Tuning a minibinder against a nuclear transport factor 2 family protein

The target is a nuclear transport factor 2 family protein from Chloroflexota.

Target sequence: MSTIRRPLVSMLLTLAMASSAACGGGESEAPPPAPPAGPIEPGEAEIAAYLSERTMELWVVYNRYHLQGLRAFYEESYWLEEEEELRRNMAPFESRGITFTAEETSPPRQIEPGKWELKHKVSFSGGSLNMRFIYERFDGEWLLTHAETD

Starting minibinder sequence: RRRRRLFNYNFFIEVDDGGLLIRFRDDDDYYEIRARDGGFVEFRVNDRVRRFDVDDEDDALLFAWWLLVRYGRRPFDLDFDDFYFLFRRRRR

Folding the sequences together gives this model.
Amino acid sequence: MSTIRRPLVSMLLTLAMASSAACGGGESEAPPPAPPAGPIEPGEAEIAAYLSERTMELWVVYNRYHLQGLRAFYEESYWLEEEEELRRNMAPFESRGITFTAEETSPPRQIEPGKWELKHKVSFSGGSLNMRFIYERFDGEWLLTHAETD
Amino acid sequence: RRRRRLFNYNFFIEVDDGGLLIRFRDDDDYYEIRARDGGFVEFRVNDRVRRFDVDDEDDALLFAWWLLVRYGRRPFDLDFDDFYFLFRRRRR
Repeated sequence: MSTIRRPLVSMLLTLAMASSAACGGGESEAPPPAPPAGPIEPGEAEIAAYLSERTMELWVVYNRYHLQGLRAFYEESYWLEEEEELRRNMAPFESRGITFTAEETSPPRQIEPGKWELKHKVSFSGGSLNMRFIYERFDGEWLLTHAETD
Repeated sequence: RRRRRLFNYNFFIEVDDGGLLIRFRDDDDYYEIRARDGGFVEFRVNDRVRRFDVDDEDDALLFAWWLLVRYGRRPFDLDFDDFYFLFRRRRR
């Protein structure tokens, strides 16, 4: 987990989270009792850049066939729905040493407040498919609630 | 996804001398996946047909599997090994 130290770190994570532990950190000052305005959100361009990079990271994990590593990209209830299917889908590709390549064909865009969509063309030597990804924000994290063929 | 896509309706796998054919419907869409000798895969969605020329028959079958898993409603217990076995047996 990255903390904000420079603008770069805040692009990857909200300011509130610290390292690998749930430590309250040095900025555990008293929360405002009633903030007059909502929290400051990253700009749309910054969110889009983050989600583009995040989804490319997803394919790195997928190509290592590390199923538990994929869990980190998914909202929990969606993960529970998809885990078995992912495992079954990955098995024949893993056994054959397949490597997927991904190309962003639709950049991330907000389709509803807090709900962002992007699309990839995913390929291997046998062919390609178009994939649609939807991220929503949960407790300061962007997590997949949809990752299906488009 | 709320729908399980169990292959309860209009799911059909045919194996003959020409290769493997899978046909199924999902809501209003009709799908065909054809994997043929020589490493060809044709994927039909309604009136649109895409052809993928693949030099390796195993890759073609793997791609047909990928299409089935992503778009189709493969039988609940059908694994790729079962799928592969069906394809290979067509060559008797």

Every structure and every effect on binding described here comes from computation, not from measurement.

The first variant combines the binder mutations L62I and F63Y and is predicted to be severely damaging. Both positions lie in the binder's first helix. In the starting design, L62 rests against target P92, F93, I98 and F124, while F63 covers target F124 and the stretch from G126 to L129. Isoleucine branches closer to the backbone than leucine, and tyrosine adds a polar hydroxyl, so either could upset a close hydrophobic fit. The variant cannot be placed reliably on the target, and the starting sequence remains the working design.

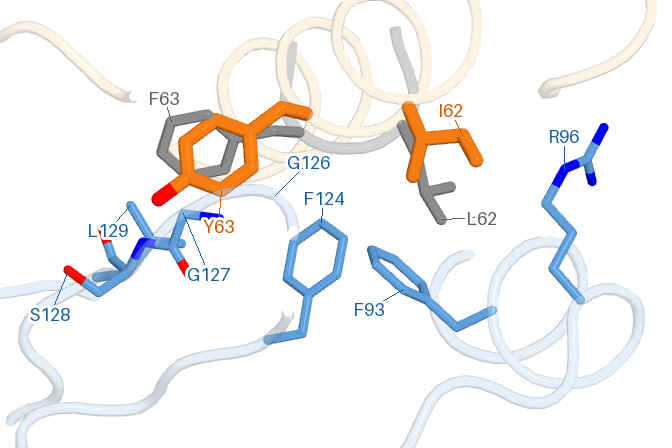
Binder mutations L62I and F63Y laid onto the earlier pose near target F93, F124 and G126 to L129, with old side chains in gray, new ones in orange and target residues in blue. Here and below, any dashes link polar atoms that lie close in one sampled model; the discussion ignores those that don't recur across predictions.

Pairing F52Y with Y71R is predicted to be damaging. Binder F52, on a strand, only grazes target S128, and binder Y71, in the first helix, lies against target T149. Arginine replaces that flat ring with a flexible, charged chain, which may suit the surface less well. No dependable binding arrangement emerges, and the two effects cannot be separated.

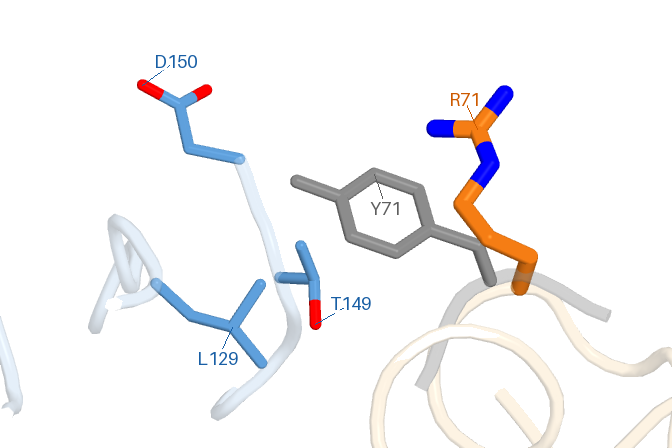
Binder mutation Y71R with target L129, T149 and D150.

On its own, L67A is predicted to be highly damaging. This leucine of the first helix makes only a light contact with target L129, yet with alanine the complex can no longer be modelled with confidence. So small a contact hardly explains the result. The leucine may also support the binder's own fold.

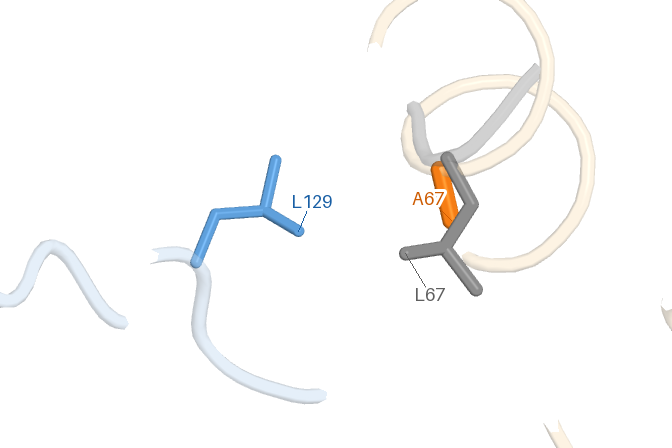
Binder mutation L67A laid onto the earlier pose beside target L129.

Together, L62I and Y84W are predicted to be severely damaging, again leaving the binder's placement uncertain. Y84, in the binder's second helix, has no consistent contact with the target, whereas L62 meets the hydrophobic patch around target F93 and F124. Suspicion falls on L62I, which this variant shares with the first, although a bulky tryptophan could do harm within the binder.

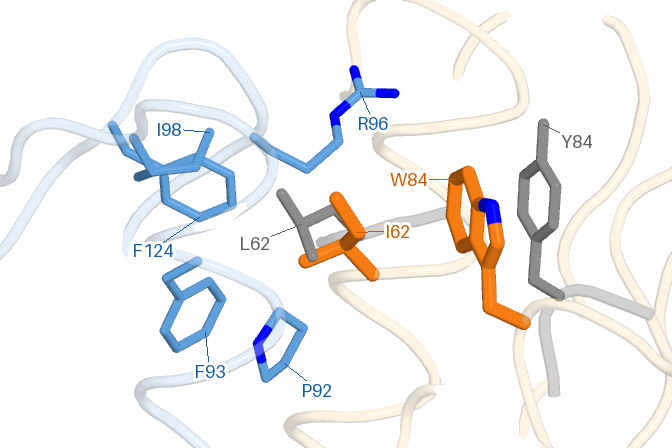
Binder mutations L62I and Y84W, with target P92, F93, R96, I98 and F124.

The mutation R70S is predicted to be advantageous. From the first helix, binder R70 lies against target L129, forms a salt bridge with E148, and hydrogen bonds to T149 and the backbone of A147. Serine gives these up and simply sits against T149. The binder shifts, bringing its W65 onto target N89 and F93 while its F63 leaves target L129. A plausible reading is that the long arginine, for all its polar interactions, keeps the helix from a better seat. R70S enters the working design.

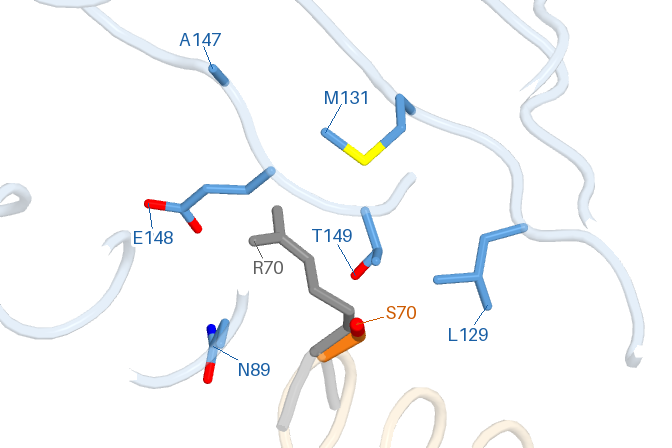
Binder mutation R70S with target L129, A147, E148 and T149.

A variant carrying F52V and F63L is predicted to be damaging compared with the new working design. Binder position 52 stays at the fringe, brushing target G126 and G127 instead of G127 and S128. At binder position 63, leucine retains target F124 but loses G126, G127 and S128. Glycines leave the backbone exposed, and a flat ring probably covers it better than leucine can, though F52V may share the blame.

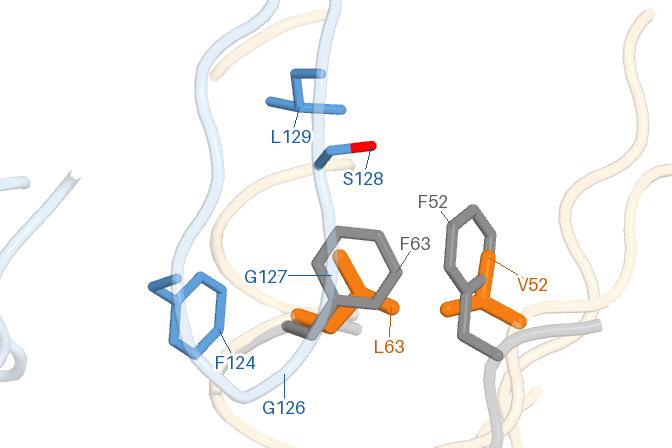
Binder mutations F52V and F63L with target F124 and G126 to L129.

The combination of R1M and D58E is predicted to be advantageous. Binder position 1 makes no lasting target contact as either residue. D58, in the first helix, has none either, but glutamate is longer by a methylene group and forms a salt bridge with target R96. Binder F52 also settles against target S128, and binder R74 gains contact with target E85 and a hydrogen bond to N89, while binder L62, W65 and W66 give up some packing. The new charge pair is the likeliest reason for the gain, but neither mutation is tested alone. Both are carried forward.

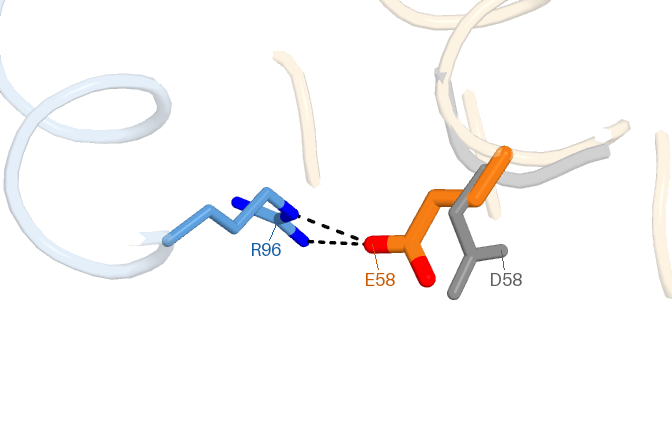
Binder mutation D58E with target R96.

Introducing F52Y alongside V69I is predicted to be damaging. Binder F52 now rests on target G127 and S128, whereas tyrosine only skims S128. In the first helix, isoleucine presses against target N89 more firmly than V69 does, but binder W65 loses N89 and binder D79 loses its salt bridge to target R88. The larger side chain may gain its contact at its neighbors' expense, or the added hydroxyl may be unwelcome.

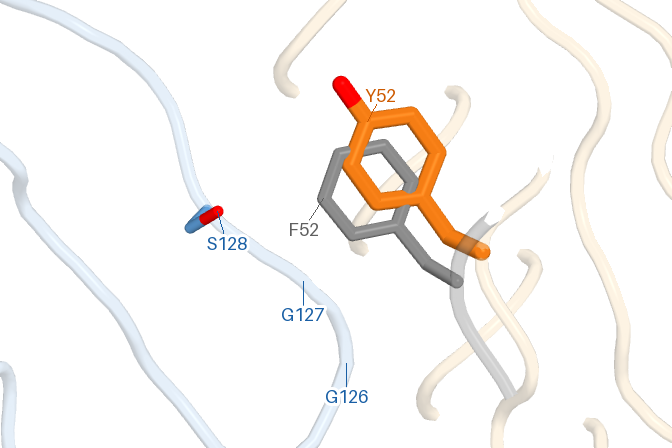
Binder mutation F52Y with target G126, G127 and S128.

The charge-preserving mutation R73K is predicted to be damaging. Neither residue engages the target consistently from this binder loop, so direct contacts offer no explanation. Elsewhere, some packing is gained, but binder F52 leaves target G127 and S128 and binder W65 leaves target N89, suggesting an indirect effect on how the binder sits.

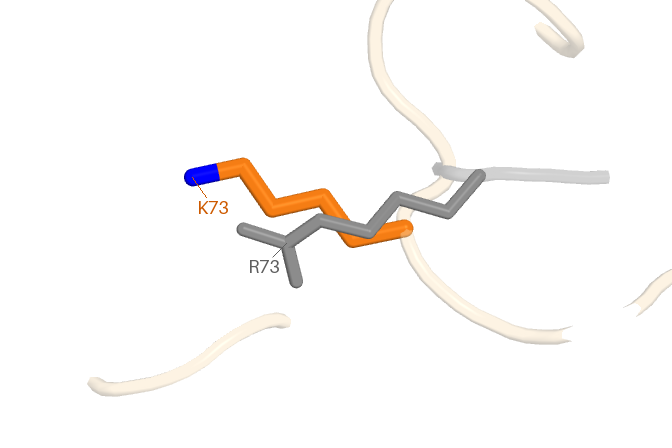
Binder mutation R73K, with no target residue near enough to be drawn.

R74N with F80E is predicted to be strongly damaging. Binder R74 reaches from a loop to a target helix, forming a salt bridge with E85 and a hydrogen bond with N89 despite lying against the like-charged R88. The short, neutral asparagine keeps none of this. In the binder's second helix, F80 leans on target P92 and R96, while glutamate retains only P92 and forms no salt bridge with R96. The bridge from binder D79 to target R88 also disappears. Both mutations remove interactions, and both probably contribute.

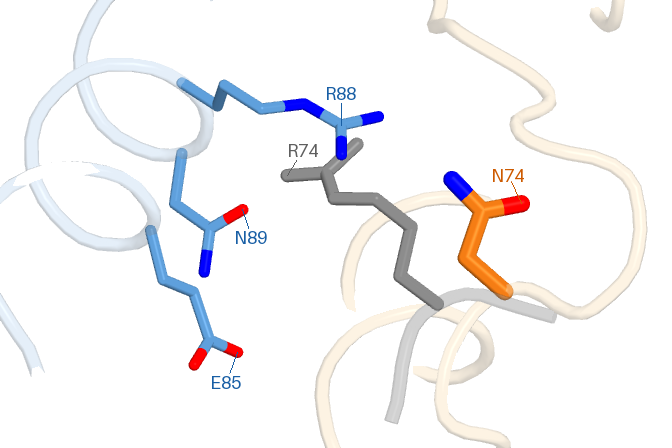
Binder mutation R74N with target E85, R88 and N89.

The pair F63Y and D79H is predicted to be damaging. Tyrosine at binder position 63 keeps target F124, G127 and S128, loses G126, and adds a hydrogen bond to the S128 backbone. In the binder loop, histidine only brushes target R88, where D79 forms a salt bridge, and the bridge from binder D77 to R88 goes as well. The new hydrogen bond may be too little to repay the lost charge pairing.

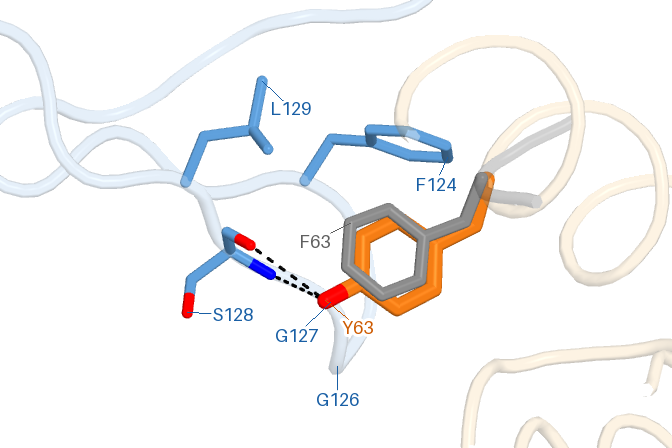
Binder mutation F63Y with target F124 and G126 to L129.

When V54Y accompanies L62V, the result is predicted to be severely damaging. Binder V54, in a loop, touches target G126, but the much larger tyrosine finds no stable contact. Valine at binder position 62 keeps target F93 and F124 and trades P92 for R96, while binder W65 comes away from target N89 and P92. This hints that leucine's length and shape help seat the whole helix, although V54Y could also be responsible.

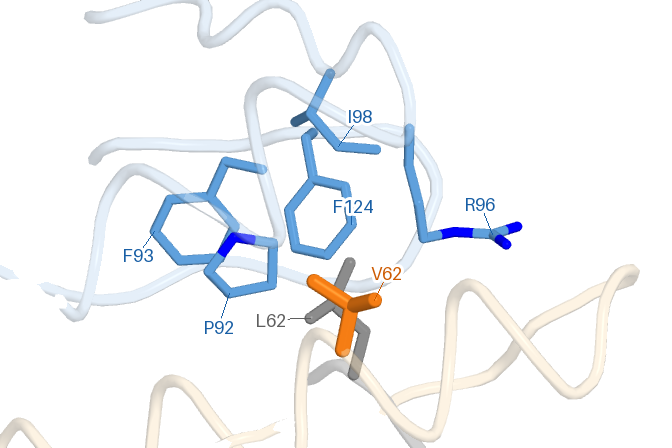
Binder mutation L62V with target P92, F93, R96, I98 and F124.

Y71F combined with D79N is predicted to be highly damaging. Without its hydroxyl, the ring at binder position 71 exchanges firm contact with target T149 for glancing contacts with L129, T149 and D150. Asparagine at binder position 79 keeps the shape of aspartate but not its charge, and it lets go of target R88. As with D79H, the result is consistent with a need for an acid here, without proving it.

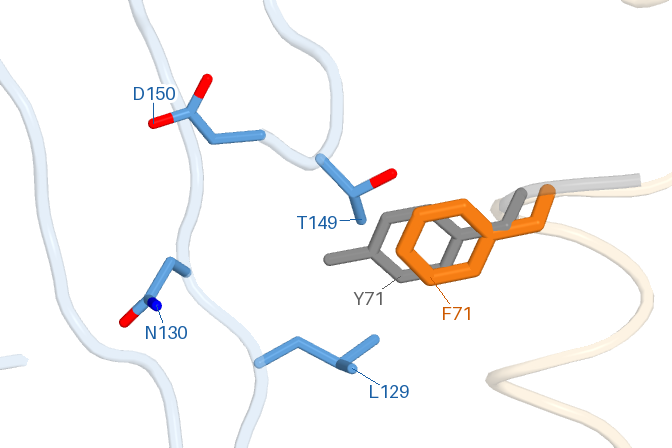
Binder mutation Y71F with target L129, N130, T149 and D150.

By itself, V69A is predicted to be strongly damaging. Valine and alanine both touch target E85 and N89 only lightly, so this position's own contacts do not account for the loss. However, binder W65, one helical turn away, loses target N89, and binder F52 loses target G127 and S128. Valine may brace the surrounding binder structure in a way that alanine cannot.

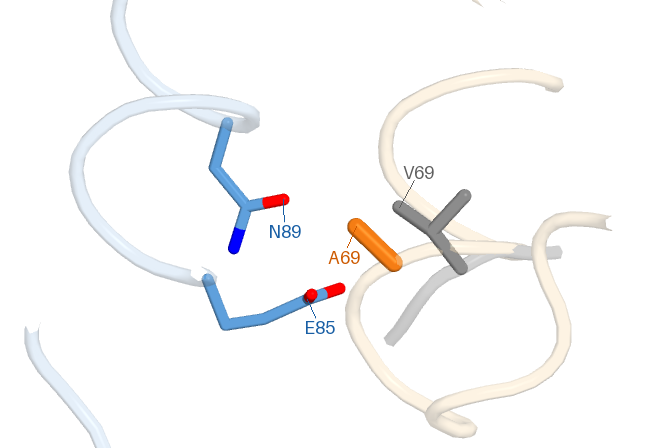
Binder mutation V69A with target E85 and N89.

The aromatic exchange W65F is predicted to be severely damaging. From the binder's first helix, tryptophan spans target N89 and P92, while phenylalanine reaches only P92. Binder V69 takes up contact with N89, but binder R74 loses its packing with target E85, and binder F52 leaves target G127 and S128. The broad indole ring appears to be needed to cover this face of the target helix.

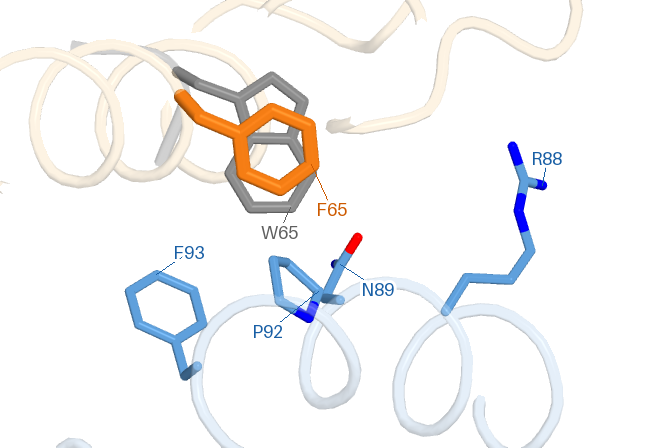
Binder mutation W65F with target R88, N89, P92 and F93.

Lengthening an acid with D59E is predicted to be damaging. Either residue hydrogen bonds from the first helix to target S125, and in the variant binder D55 bonds to S125 too. Yet binder F63 loses target G126, and binder R74 no longer lies against target E85. Aspartate already reaches its partner, so the extra length may merely nudge the helix out of position.

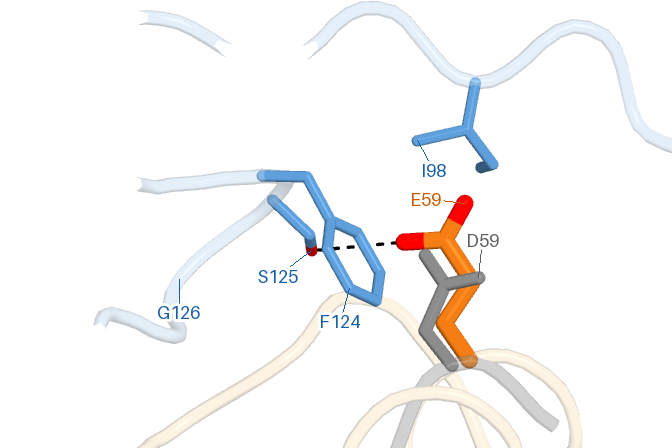
Binder mutation D59E with target I98, F124, S125 and G126.

The double mutation L62S and F63I is predicted to be severely damaging, and no trustworthy model of the complex results. Serine puts a small polar group where binder L62 meets target P92, F93 and F124. Isoleucine removes the ring that binder F63 lays across target F124 and G126 to S128. Together they probably strip too much from the hydrophobic center of the interface.

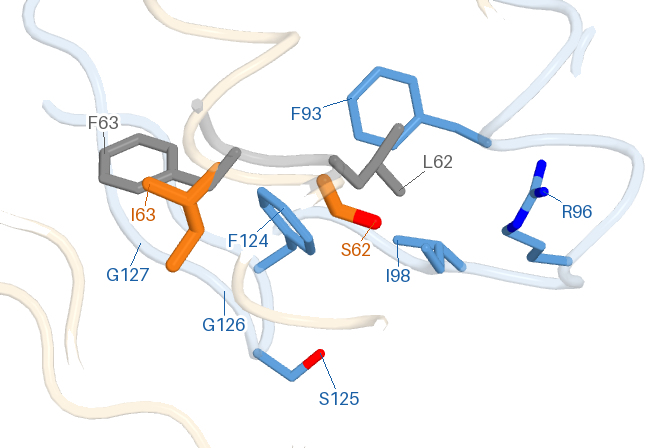
Binder mutations L62S and F63I laid onto the earlier pose near target F93, I98 and F124 to G127.

L62Q together with D77N is also predicted to be highly damaging, leaving the binding arrangement unresolved. Glutamine brings a polar amide to the nonpolar patch of target P92, F93 and F124. Asparagine removes the charge with which binder D77, in a loop, pairs with target R88. Either change could weaken the modelled complex.

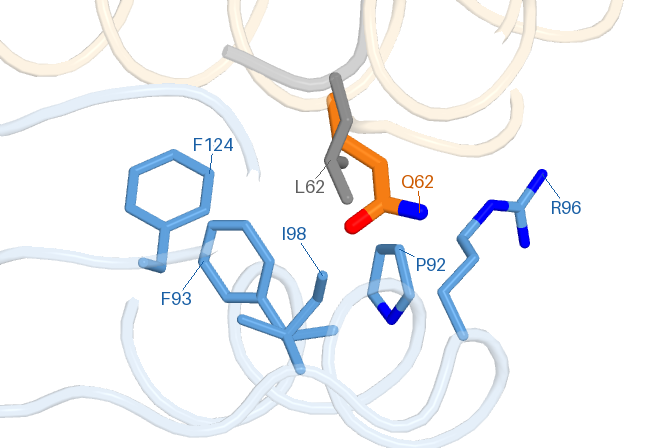
Binder mutation L62Q with target P92, F93, R96, I98 and F124.

The best design overall carries R1M, D58E and R70S. It is predicted to be far better than the starting design, and its interface is modelled with confidence.

Final minibinder sequence: MRRRRLFNYNFFIEVDDGGLLIRFRDDDDYYEIRARDGGFVEFRVNDRVRRFDVDDEEDALLFAWWLLVSYGRRPFDLDFDDFYFLFRRRRR

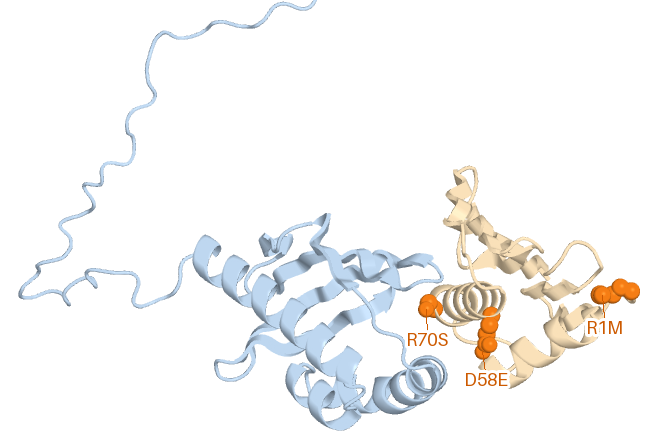
The whole final complex, with the target in pale blue, the binder in pale orange and the side chains that differ from the start as orange spheres.

Against this target, the predictions favor a hydrophobic helical face with charged residues around its edge. At the center they favor leucine at binder position 62 against target P92, F93 and F124, phenylalanine at 63 over the target's G126 to S128 backbone, and tryptophan at 65 across target N89 and P92. Binder W66, never mutated, completes this face against target F93, F100, F124 and L129. Near target T149, a small serine is favored over arginine at binder position 70, with tyrosine retained at 71.

At the edge, the favored design offers glutamate at binder position 58 to target R96, aspartates at 77 and 79 to target R88, arginine at 74 to target E85 and N89, and the short aspartate at 59 to target S125. Binder F52, V54 and F80 add peripheral packing. Apart from position 59, the evidence for these edge residues comes from paired mutations and is less certain.

The predictions argue against polar or beta-branched replacements at binder positions 62 and 63, a smaller ring at 65, and neutralizing the acids that face target R88. They also favor leaving binder L67, V69 and R73 as they are, since a residue that has little or no contact with the target can still be costly to change.